The binder covers a stretch of β-strands on a CS domain-containing protein from Mytilus, where exposed hydrophobic side chains are bordered by charged residues, loops and a helix.

Target sequence: MAEKEEYTIPDAITEEISSKIVETYISIPGLEVKWKIPGIGTAELKNNCSVTPTFNTESLEVVAVVKKDNGVEHKYKYTVQKLPGEIIPSECSTKFKDDQITIVLKKANQSSWEVLLQRGLEQAK

Starting 65-residue minibinder: QQQFNPGDSMFEIILRMYRQSMEAAAGASEGIRAAIRRFLLRLIREDNAYEQAKNAKKGKKKASQ

Predicted starting complex, target first:
Amino acid sequence: MAEKEEYTIPDAITEEISSKIVETYISIPGLEVKWKIPGIGTAELKNNCSVTPTFNTESLEVVAVVKKDNGVEHKYKYTVQKLPGEIIPSECSTKFKDDQITIVLKKANQSSWEVLLQRGLEQAK
Amino acid sequence: QQQFNPGDSMFEIILRMYRQSMEAAAGASEGIRAAIRRFLLRLIREDNAYEQAKNAKKGKKKASQ
């Protein structure tokens, strides 16, 4: 049987934090994290969750898989085919908390995305 | 700030409001849509700051044991 891989497109919203940083907040229901020491460092994903970010100069993709106790996997894919400007892939990162992924984007140029984000990022489904 | 309930996080509630508001405002001016966006982004930032402060407090308590 051919694949039955269906991805849910998660809700997300993007904010320009500064002249250099943009953050995207992605809702991933069921994403679970753990802390080695609460409040210190970044949270780690629990064993039943995986997140695979791919950053390119003008695009990105984040795949999240959440495995429930009954073995069912909930799969999410957030894709931006063309960003409002260039990013530096090696300086981009992800952060986790329960039910949420935050993508931290480092802009290659300090031009503002504010106007384009009003029209923009969430429309590129 | 509203306290979180079991089953719903504040972040999930805000994003639901964002999606529903943007769907309801699909025919509205870009200025109205931008205002909705700015308001909901403000709420997300406030919620993230609250959670960060709450988690830091928990971390200090456990680390001091």
């Amino acid at each position: 049987m051919a694949e039955k891989e269906e991805y849910t497109i998660p809700d997300a919203i993007t904010e320009e934090i500064s002249s250099k940083i943009v953050e995207t907040y992605i809702s991933i229901p069921g994403l679970e994290v753990k802390w080695k020491i609460p409040g210190i460092g970044t949270a780690e994903l629990k064993n039943n969750c995986s997140v695979t970010p791919t950053f390119n100069t003008e695009s990105l993709e984040v795949v999240a898989v959440v495995k429930k106790d009954n073995g069912v996997e909930h799969k999410y894919k957030y894709t931006v085919q063309k960003l409002p400007g260039e990013i530096i892939p090696s300086e981009c990162s992800t952060k986790f908390k329960d039910d949420q992924i935050t993508i931290v984007l480092k802009k290659a140029n300090q031009s503002s995305w504010e106007v384009l984000l009003q029209r923009g990022l969430e429309q590129a489904k | 700030q509203q306290q979180f309930n079991p089953g719903d996080s504040m972040f999930e509630i805000i994003l639901r409001m964002y999606r529903q508001s943007m769907e309801a405002a699909a025919g509205a001016s870009e200025g109205i849509r931008a205002a909705i966006r700015r308001f909901l982004l403000r709420l997300i930032r406030e919620d993230n700051a609250y959670e960060q402060a709450k988690n830091a407090k928990k971390g200090k308590k456990k680390a001091s044991q």

The binder's first helix sets Phe11, Leu15 and Tyr18 against the surface around target Ile13 and Tyr25, and its second helix reaches across the same patch. All structures and binding changes here are computed predictions, not measurements. Each mutant is made from and compared with the template, the best design so far, and its edits carry forward only if it becomes the new template.

## Mutant 1: R37T+L41H

In the second helix, Arg37 hydrogen-bonds to the backbone of target Thr14 and rests on Leu117 and Gln118, while binder Leu41 covers target Ile13 and Glu15. Predicted affinity after R37T+L41H is reduced. The mutant cannot be placed reliably, so lost contacts are only a plausible cause, and either edit could be responsible.

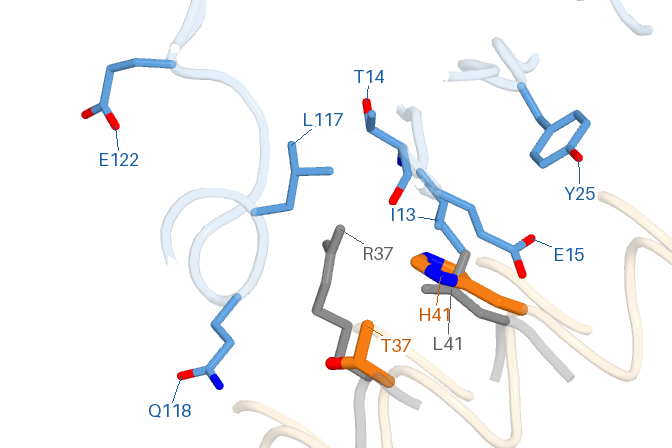
R37T+L41H near target Ile13, Thr14, Glu15 and Leu117, with old side chains gray, new ones orange and target residues blue. In every panel, a dashed line is a polar contact in that particular model; a bond that most other predictions lack is treated as absent in the text.

## Mutant 2: A53K

Ala53, farther along the second helix, has no consistent target partner. The binding outlook for A53K is predicted to be neutral. Lysine finds no partner either, which probably explains why its length and charge are tolerated.

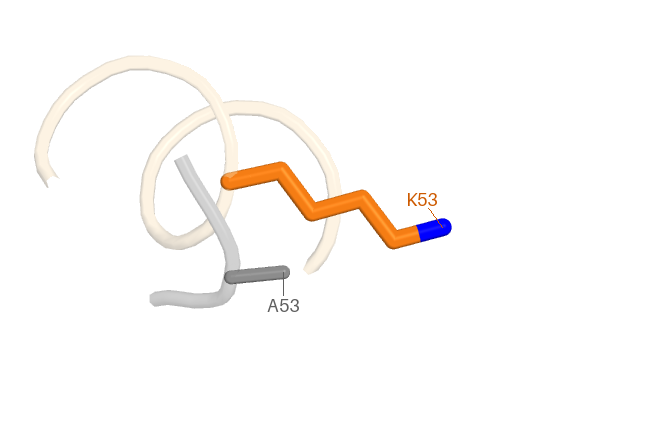
A53K, with no target residue near enough to draw.

## Mutant 3: E30S+R45V

In the second helix, Glu30 grazes target Gln118, and Arg45 lies against target Glu15 in a salt bridge. E30S+R45V is predicted to underperform the template. No dependable pose emerges. Valine cannot keep the salt bridge, but its effect is inseparable from the serine's.

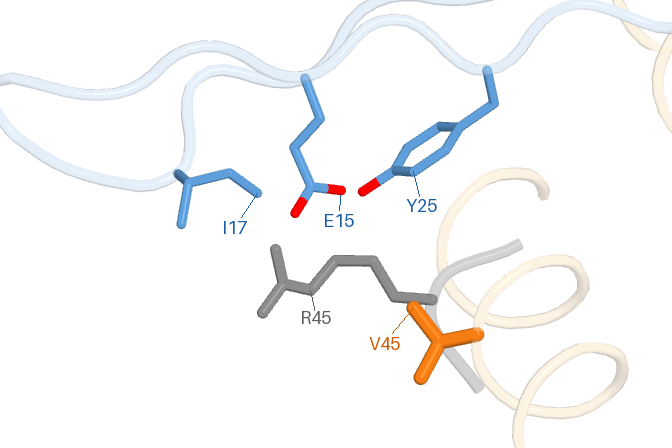
R45V with target Glu15, Ile17 and Tyr25.

## Mutant 4: F11Y

Phe11, in the first helix, nestles among target Tyr25, Ile26, Ser27 and Gln100. Once F11Y is in the sequence, affinity is expected to be lower. The binder's placement becomes uncertain. Tyrosine adds only a hydroxyl, so the site may lack room for it or a partner to repay its desolvation.

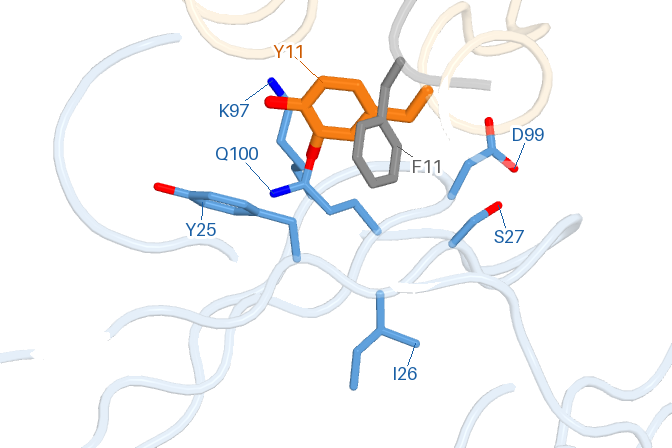
F11Y with target Tyr25, Ile26, Ser27 and Gln100.

## Mutant 5: G59V

Late in the second helix, Gly59 shares a backbone hydrogen bond with target Pro38. In the G59V mutant, the modelled interaction is preserved. Valine leans on Pro38 instead, and binder Glu12 comes against target Pro29 and Asp99. The new packing may simply offset the lost bond.

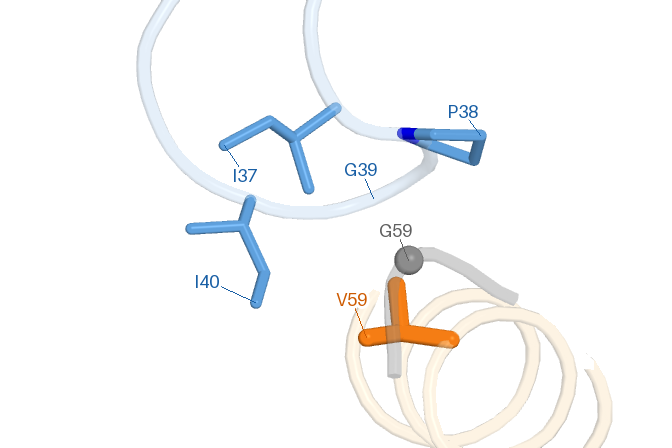
G59V with target Ile37, Pro38, Gly39 and Ile40.

## Mutant 6: F11Y+L15Q

Binder Phe11 sits by target Tyr25, and Leu15, a helical turn later, contacts target Asp11, Ala12, Ile13 and Ser27. Relative to the template, F11Y+L15Q lowers predicted affinity. There is no trustworthy pose to inspect. Burying a polar amide is probably costly, but F11Y is unfavorable alone, so glutamine's share is unknown.

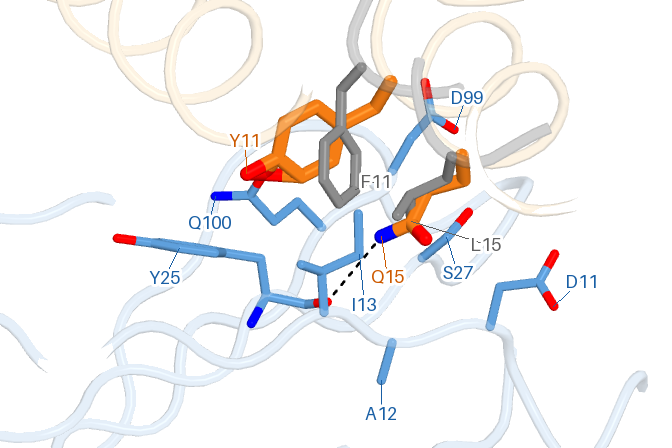
F11Y+L15Q with target Asp11, Ile13, Tyr25 and Ser27.

## Mutant 7: S9F+R38H

Ser9, in a binder loop, brushes target Asp99, while Arg38 in the second helix has no regular partner. Computed affinity after S9F+R38H is about unchanged. Phe9 makes no lasting contact, His38 hydrogen-bonds to target Glu114, and binder Leu15 and Arg37 pick up target Ile26 and Ile13, respectively. These additions bring no evident net benefit.

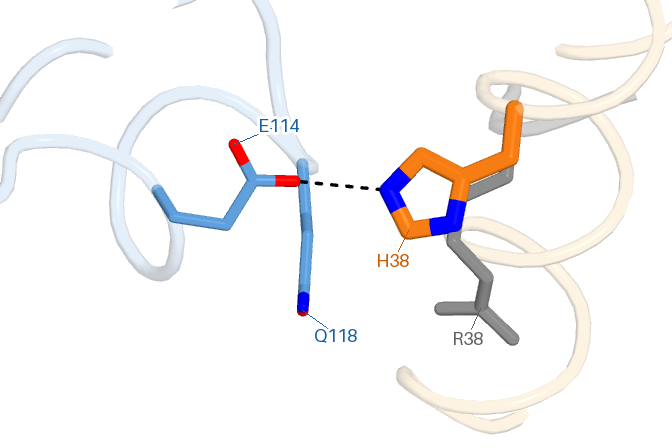
R38H with target Glu114 and Gln118.

## Mutant 8: E12V

Glu12, in the first helix, holds its carboxylate near that of target Asp99. E12V is predicted to outperform the template by a wide margin, and this mutant replaces it. Valine fits against target Pro29 and Asp99, binder Ser9 gains a hydrogen bond to Asp99, and binder Asn55 meets target Gly39. The likely explanation is that a compact nonpolar group both relieves charge repulsion and adds packing.

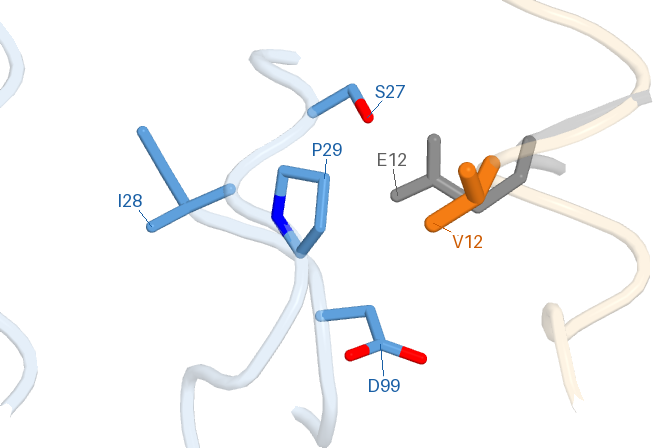
E12V with target Ser27, Ile28, Pro29 and Asp99.

## Mutant 9: A34S+N55T

In the second helix, Ala34 just reaches target Gln118, and Asn55 rests on target Gly39. The predicted effect of A34S+N55T on binding is roughly neutral. Ser34 settles against Gln118, while Thr55 has no persistent contact. The changes may cancel, or both may matter little.

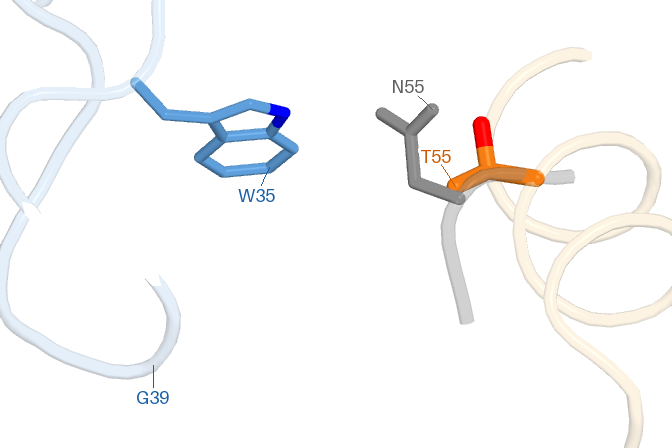
N55T with target Trp35 and Gly39.

## Mutant 10: F11N+R37N

Binder Phe11 now touches target Asp99 as well as its original partners, and binder Arg37 holds target Thr14 and Leu117. With F11N+R37N in place, affinity is expected to be far lower. Asn11 contacts target Lys97 and hydrogen-bonds to Gln100 and the Asp98 backbone, but Asn37 only skims the surface. Binder Asp47 gains a salt bridge to Lys97, while binder Leu15 and Asn55 lose target Asp11 and Gly39. The new polar bonds apparently cannot replace what the two larger side chains supply.

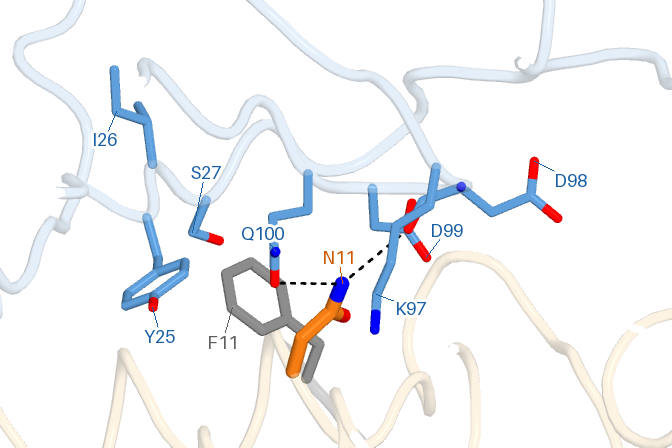
F11N with target Tyr25, Lys97, Asp98 and Gln100.

## Mutant 11: I44K+R45V

Midway along the second helix, Ile44 lies on target Tyr25, and Arg45 pairs with target Glu15. In the I44K+R45V mutant, the modelled interaction is weakened. Lys44 still reaches Tyr25, but Val45 has no stable partner, and binder Asn55 leaves target Gly39. A charge on the hydrophobic patch, the lost salt bridge, or both could account for this.

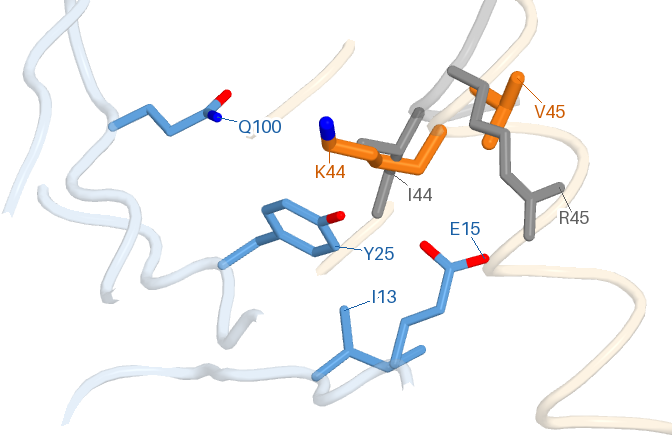
I44K+R45V with target Ile13, Glu15, Tyr25 and Gln100.

## Mutant 12: R19M

Arg19, in the first helix, lies along target Asp11 and forms a salt bridge with it. Against the template, R19M greatly lowers predicted affinity. No reliable binding mode remains. Methionine keeps much of arginine's reach but none of its charge, suggesting that this ion pair is an anchor.

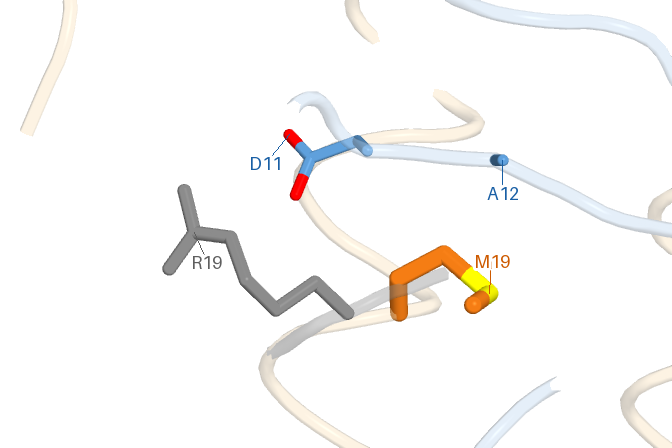
R19M, overlaid on the template's pose, with target Asp11 and Ala12.

## Mutant 13: R38H+R45N

Binder Arg38 has no consistent contact, whereas Arg45 bridges to target Glu15. Predicted affinity after R38H+R45N is essentially unchanged. Asn45 hardly reaches Glu15, but His38 hydrogen-bonds to target Glu114, and binder Arg37 gains a salt bridge to Glu114 and contact with target Ile13. Either the Arg45 bridge is dispensable or these contacts compensate.

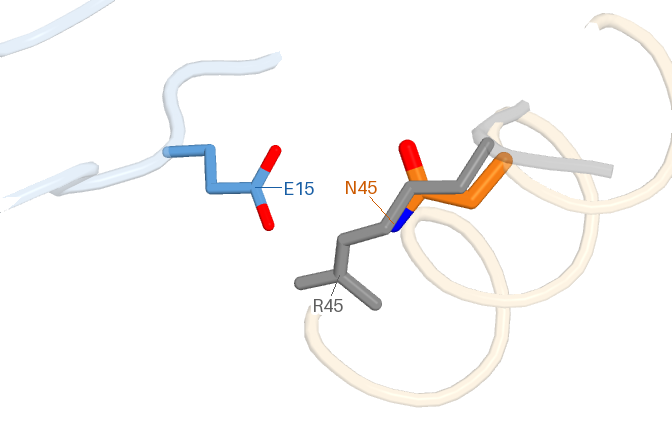
R45N with target Glu15.

## Mutant 14: Q52D+N55R

In the second helix, Gln52 lacks a steady partner, and Asn55 touches target Gly39. The predicted binding outlook for Q52D+N55R is positive, making this mutant the template. Asp52 forms a salt bridge with target Lys97. Arg55 lies against target Trp35 and Gly39, with a backbone hydrogen bond to the latter, although its charge sits near Lys97. Either the ion pair or the added loop contact could supply the gain.

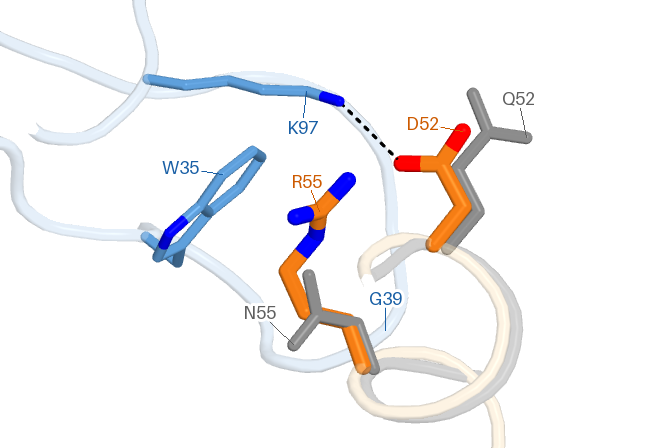
Q52D+N55R with target Trp35, Gly39 and Lys97.

## Mutant 15: R37E+R45E

Binder Arg37 engages target Thr14 and Leu117, and binder Arg45 pairs with target Glu15. R37E+R45E is predicted to fall short of the template. Glu37 makes only glancing contact with target Ile13 and Leu117, and Glu45 puts a negative charge beside Glu15. The lost hydrogen bond and new repulsion may both contribute.

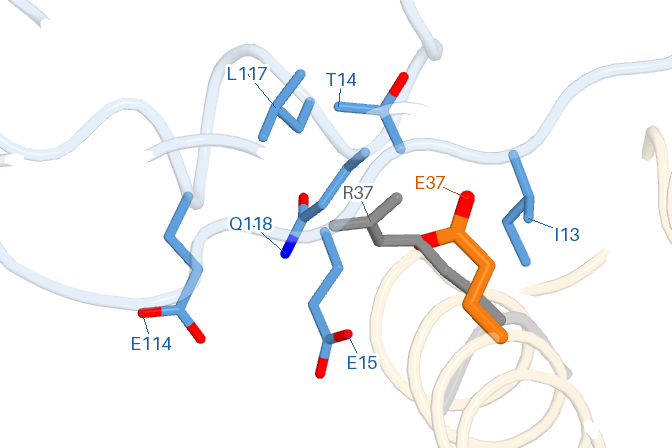
R37E with target Ile13, Thr14, Glu114 and Leu117.

## Mutant 16: L40F+R55I

In the second helix, Leu40 grazes target Ile13, while Arg55 contacts target Trp35 and Gly39 near Lys97. Once L40F+R55I is in the sequence, affinity is expected to be higher, and both edits are kept. Phe40 still only grazes Ile13, and Ile55 sits against target Trp35 and Pro38. The backbone bond to Gly39 goes, as do binder Leu41's contact with target Tyr25 and binder Asn48's hydrogen bond to Lys97. Nonpolar packing without repulsion from Lys97 could outweigh these losses, though Phe40 may also contribute.

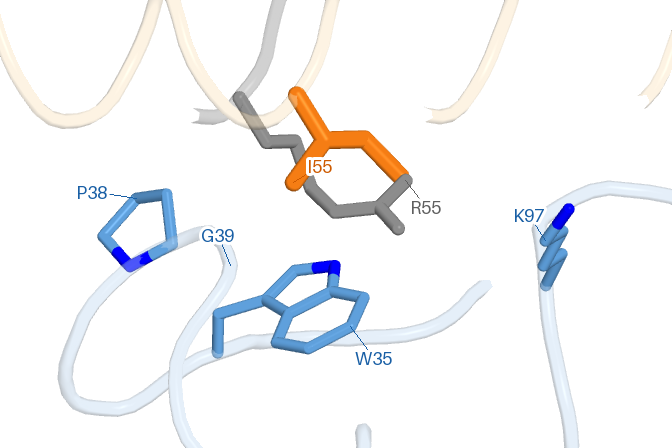
R55I with target Trp35, Pro38, Gly39 and Lys97.

## What this target wants

The best design carries E12V+L40F+Q52D+N55I relative to the start and is predicted to bind far better.

Final sequence: QQQFNPGDSMFVIILRMYRQSMEAAAGASEGIRAAIRRFFLRLIREDNAYEDAKIAKKGKKKASQ

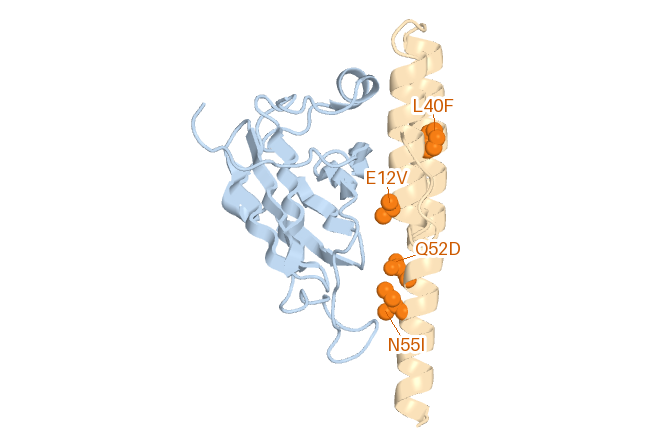
The final complex, with the target pale blue, the binder pale orange and side chains that differ from the start as orange spheres.

The predictions favor a hydrophobic center, with binder Phe11, Leu15, Tyr18, Leu41 and Ile44 over the strands around target Ile13 and Tyr25. Single edits give the clearest guidance: phenylalanine over tyrosine at binder position 11, a small nonpolar residue over an acid at 12, and a positive charge at 19 facing target Asp11.

Along the second helix, the evidence comes from paired edits and is less certain. It favors arginine at 37 for the target's Thr14 backbone, an acid at 52 for target Lys97, and a nonpolar side chain at 55 for target Trp35 and Pro38. Binder Arg45 suits target Glu15, though asparagine is tolerated alongside His38. The predictions argue against making the center more polar or placing like charges together, and extra contacts at the rim do not by themselves raise computed affinity.